User: I have a 65-residue helical minibinder and its target, a probable Fe(2+)-trafficking protein from bacteria.

Target: MARMVFCQVLKREAPALEEAPYPGELGQRIIDNVSAEGWKQWLERLTTIINENRLSTADPGSLELIEKHMIGFLFDEGDYGGLPSGFVPQGQKK

Starting design: SDEEEELEEMKKELDRKIKKAMKKYPKNKKARKALKRFKRQMKRSKSPPAVIMLFLGFHAFQRQA

How does the design sit on the target?

Model: It lays its third helix across a largely hydrophobic patch. Binder P49, I52 and M53 cover target L46 and its surroundings, F55 rests on target T57, and L56, H59 and A60 lie over the area around target Y22 and L63. Binder R63 forms a salt bridge with target E67.

The structures and every rise or fall in binding discussed here come from computation, with no measurement to confirm them. Each step is compared with the template, meaning the best design so far.

User: What does M53->V do in the binder?

Model: M53 reaches from helix 3 to target Y22, W39, W42, L46 and M70. With valine, predicted affinity is about unchanged, so the template stays. The shorter side chain keeps only W39. The contacts do not explain why giving up so much costs so little.

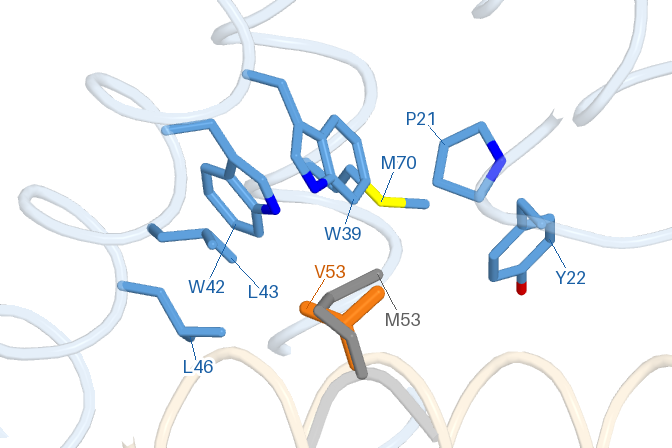
Binder M53->V near target Y22, W39, W42, L46 and M70, with the old side chain gray, the new one orange and target residues blue. Here and below, any dashes link polar atoms that lie close in one sampled model; a bond that most other predictions lack is treated as absent in the text.

User: And M10->L, over in helix 1?

Model: Binder M10 only grazes target T57. The substitution is predicted to improve binding greatly and enters the template. Leucine also just brushes T57, while binder I52 loses its contact with target L46, so the interface offers no explanation. Leucine may settle the binder's own helices better, but that is a guess.

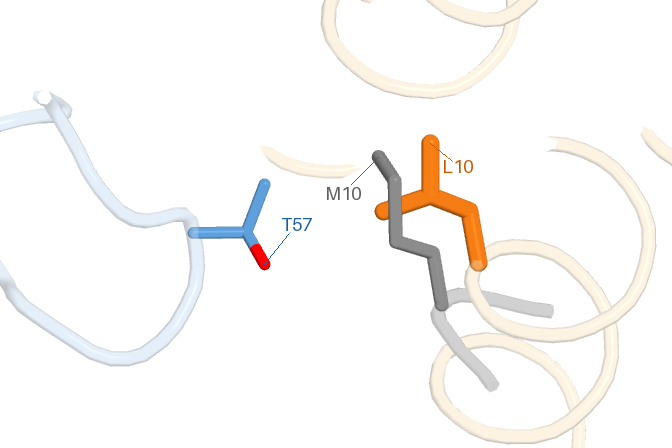
Binder M10->L beside target T57.

User: What happens with P49->A?

Model: Binder P49, early in helix 3, lies against target L43 and L46. Alanine scores far below the template and is dropped. It keeps those neighbors and adds target T47, so a longer contact list is no guarantee of a gain. Proline's rigid ring may shape the beginning of the helix or fit this surface more closely.

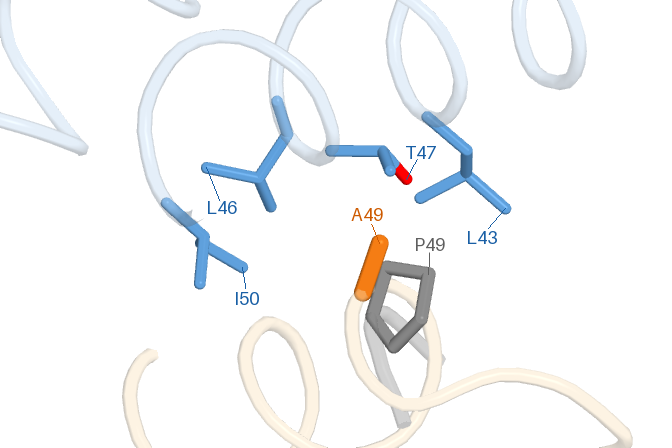
Binder P49->A with target L43, L46, T47 and I50.

User: How does A60->V fare?

Model: Binder A60, further along helix 3, touches target Y22. Predicted affinity increases, and V60 joins L10 in the template. Valine retains Y22 and reaches target P23 as well. A larger side chain probably covers this loop better than alanine's lone methyl group.

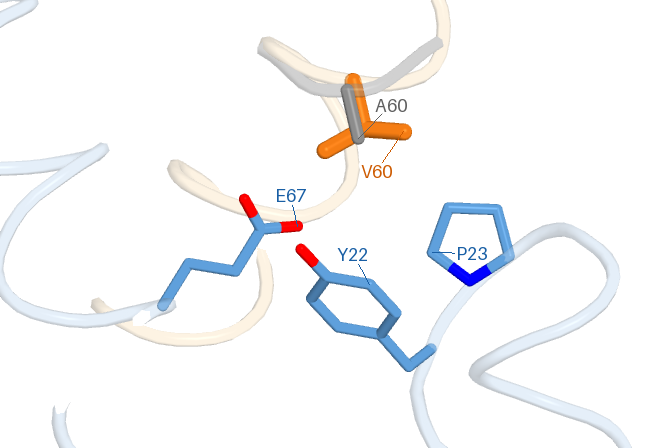
Binder A60->V with target Y22, P23 and E67.

User: What about A34->M in helix 2?

Model: Binder A34 has no lasting contact with the target. The variant scores level with the template, so alanine stays. Methionine finds no steady partner either, which suggests that extra hydrophobic bulk here has nothing on the target to cover.

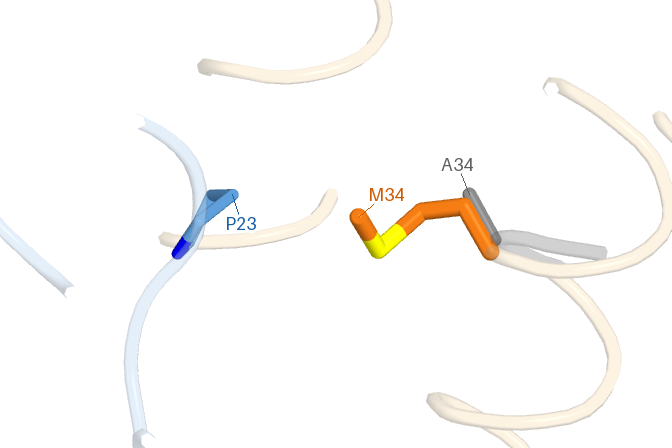
Binder A34->M with target P23.

User: Back at position 53, what does M53->W do?

Model: The template's methionine still sits among target Y22, W39, W42, L46 and M70. Tryptophan is expected to hurt badly and is not kept. The binder no longer has a reliable modelled placement, so no new contacts can be described. Since the smaller valine is tolerated, the likely problem is a rigid double ring too bulky for the pocket.

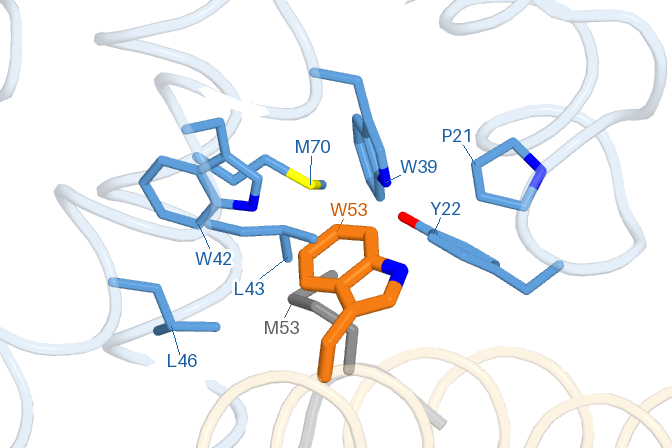
Binder M53->W with target Y22, W39, W42, L46 and M70.

User: How about L56->V?

Model: Binder L56, in the middle of helix 3, nestles against target Y22, L63, I66 and E67. This step is expected to help, and the template becomes M10->L/L56->V/A60->V. Valine keeps the same partners, although binder V60 slips off target P23. Perhaps the more compact side chain lets the helix seat more comfortably.

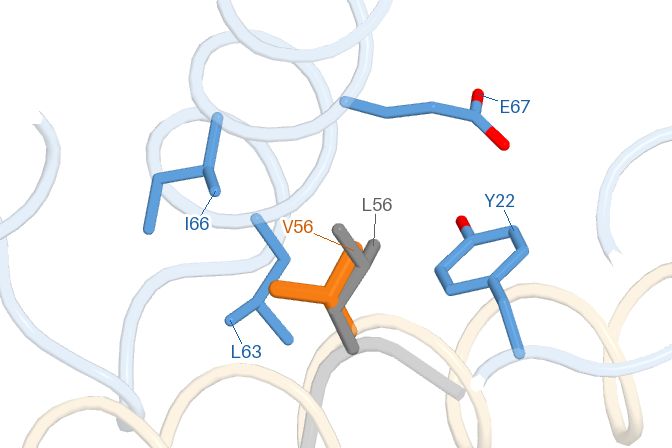
Binder L56->V among target Y22, L63, I66 and E67.

User: Next door, what comes of G57->A?

Model: Binder G57 makes only glancing contact with target Y22 and P23. Predicted affinity decreases, and glycine remains. The added methyl group presses on Y22. Alanine usually suits a helix better than glycine, so the likelier cause is crowding where the helix passes close to the target loop.

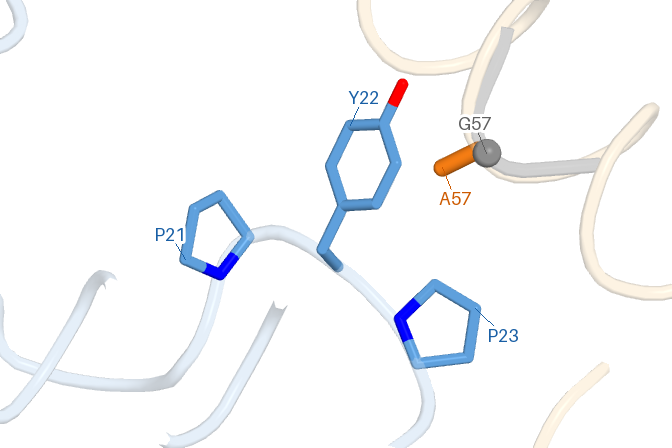
Binder G57->A beside target P21, Y22 and P23.

User: What is the effect of R37->E?

Model: Binder R37, in helix 2, forms a salt bridge with target E19 and a hydrogen bond to the backbone of target A20. Glutamate is predicted to impair binding and is set aside. It puts a negative charge near E19, and binder Q41 loses its packing there, while binder H59 gains contact with target E64. Repulsion in place of attraction probably accounts for the drop.

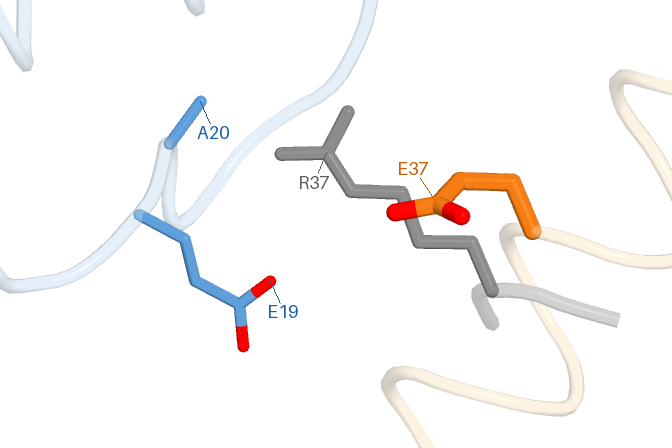
Binder R37->E with target E19 and A20.

User: And R40->P, a turn along the same helix?

Model: Binder R40 also pairs with target E19. Predicted affinity decreases sharply, so arginine stays. Proline has no steady target contact, and the losses spread: binder R37 lets go of E19 and A20, and Q41 stops packing on E19. Binder H59 picks up target E64. Proline lacks the backbone NH a helix needs, so it probably distorts this stretch as well as removing a charge.

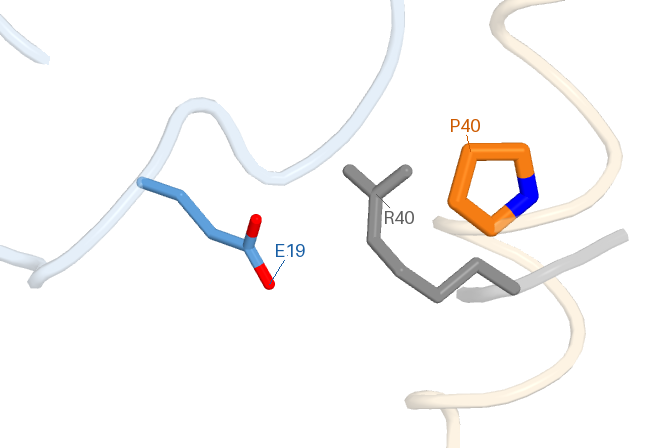
Binder R40->P near target E19.

User: What does R44->F give?

Model: Binder R44 is another helix 2 salt-bridge partner of target E19. Phenylalanine scores below the template and is not carried forward. The ring finds no stable contact, although binder H59 again gains target E64. An uncharged aromatic group presumably cannot replace the attraction to an acidic side chain.

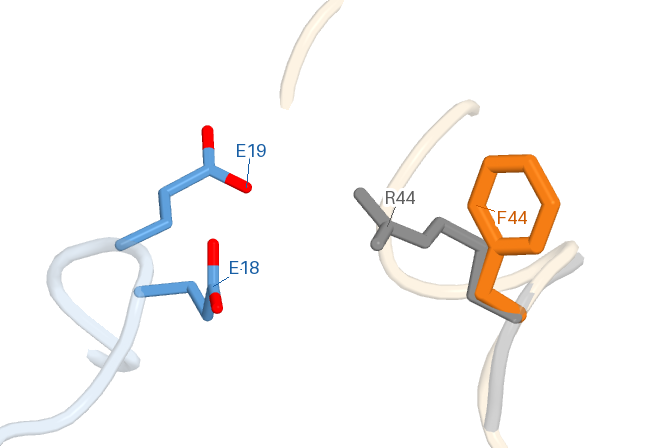
Binder R44->F with target E18 and E19.

User: Returning to position 37, how does R37->K compare?

Model: The arginine holds target E19 and the A20 backbone. Lysine is expected neither to help nor to hurt, and R37 is retained. The new side chain only skims E19 and A20. Taken with the glutamate result, this suggests that positive charge in the vicinity matters more than arginine's exact bonds.

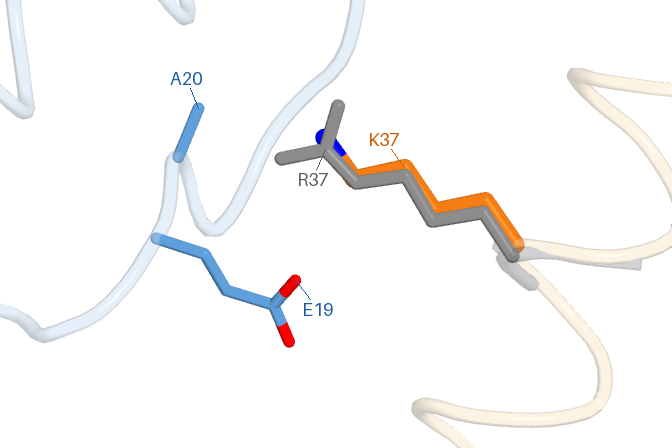
Binder R37->K with target E19 and A20.

User: What about V56->I?

Model: Binder V56 contacts target Y22, L63, I66 and E67. Isoleucine is predicted to impair binding severely, so valine stays. It keeps Y22, L63 and I66 but loses E67, a small change for so large a drop. Its extra carbon, on a side chain already branched next to the backbone, may be hard to accommodate in a tight site.

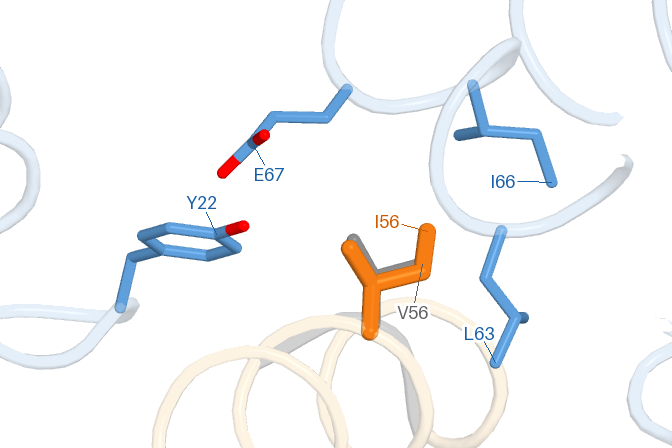
Binder V56->I among target Y22, L63, I66 and E67.

User: How does R44->K turn out?

Model: Binder R44 makes its salt bridge to target E19. Lysine scores about even with the template, which keeps arginine. The salt bridge survives. Since phenylalanine loses both the bridge and some predicted affinity, the position seems to need a positive charge, from either residue.

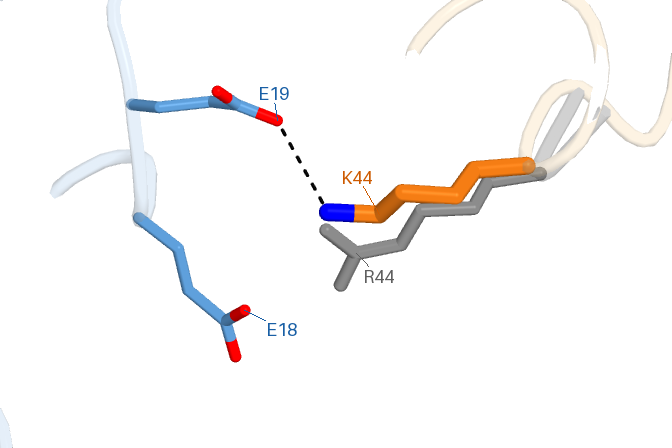
Binder R44->K with target E18 and E19.

User: And V56->F?

Model: Again the valine starts against target Y22, L63, I66 and E67. Phenylalanine is expected to hurt and is discarded. It keeps L63 and I66 but trades Y22 and E67 for target T57 and S62. Binder V60 gains target P23 and L63, while P49 loses target L46 and H59 loses target P60 and its hydrogen bond to E64.

The ring probably shifts the helix to make room. Valine outscores every larger residue tried here, though size alone cannot explain why isoleucine suffers such a large drop.

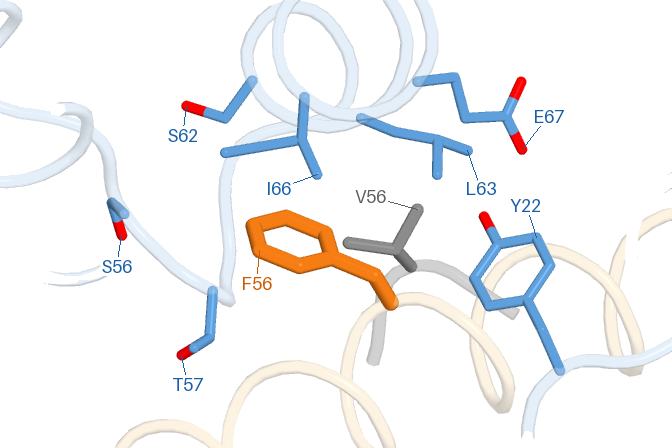
Binder V56->F with target Y22, T57, S62, L63, I66 and E67.

User: What does F55->Y change?

Model: Binder F55, in helix 3, leans on target T57. Predicted affinity holds steady, and phenylalanine is kept. Tyrosine leans on T57 too, so the ring appears to supply the contact, with the hydroxyl adding no clear benefit.

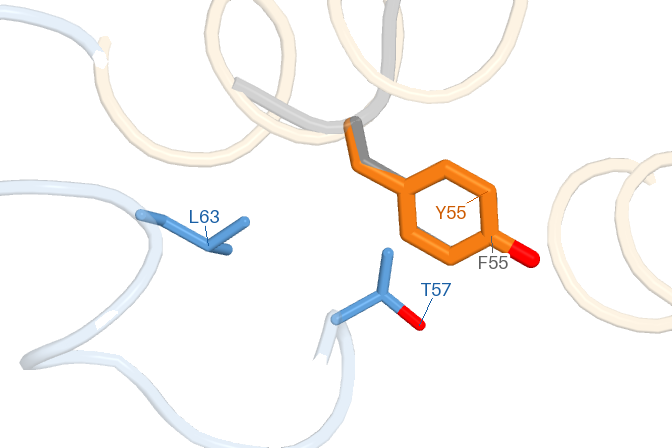
Binder F55->Y with target T57 and L63.

User: What happens with V60->K?

Model: In the current template, binder V60 is only in light contact with target Y22 and E67. Lysine makes no real difference to predicted binding, so valine remains. It lies along Y22 and forms a salt bridge with E67. The cost of pinning down a flexible, water-loving side chain may cancel that gain.

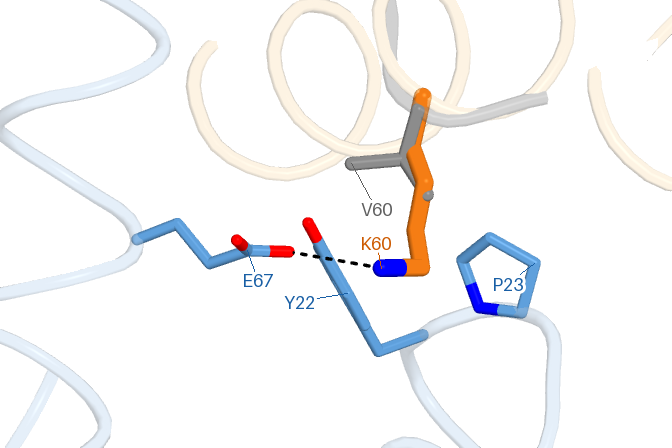
Binder V60->K with target Y22, P23 and E67.

User: Which design is best overall?

Model: It is M10->L/L56->V/A60->V, which scores far above the starting design and has a confidently modelled interface.

Final design: SDEEEELEELKKELDRKIKKAMKKYPKNKKARKALKRFKRQMKRSKSPPAVIMLFVGFHVFQRQA

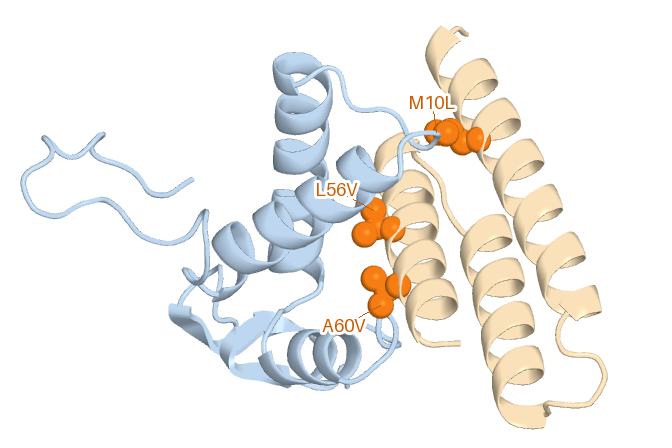
The whole final complex, with the target pale blue, the binder pale orange and the side chains that differ from the start shown as orange spheres.

User: So what does this target want from a binder?

Model: The predictions favor a closely fitted, mostly hydrophobic face on binder helix 3. That means proline at 49 against target L43 and L46, I52 against target I50 and T57, and methionine or valine at 53 by target W39. Either phenylalanine or tyrosine serves at 55. Position 56 does best with compact valine, 57 with glycine, and 60 with something larger than alanine, valine and lysine being comparable. Binder H59 and R63 add polar bonds to target E64, though neither is varied here.

On helix 2, they favor positive charge around target E19: arginine or lysine at 37 and 44, and arginine at 40. Binder Q41 adds hydrogen bonds to target E19 and A20, and F38 covers target P23. Leucine at binder position 10 brings a large predicted gain despite hardly meeting the target.

They weigh against tryptophan at 53, anything larger than valine at 56, alanine at 49 or 57, proline at 40, and an acidic or aromatic replacement for the charges facing E19. In these models, a side chain that fits counts for more than one that simply touches more of the target.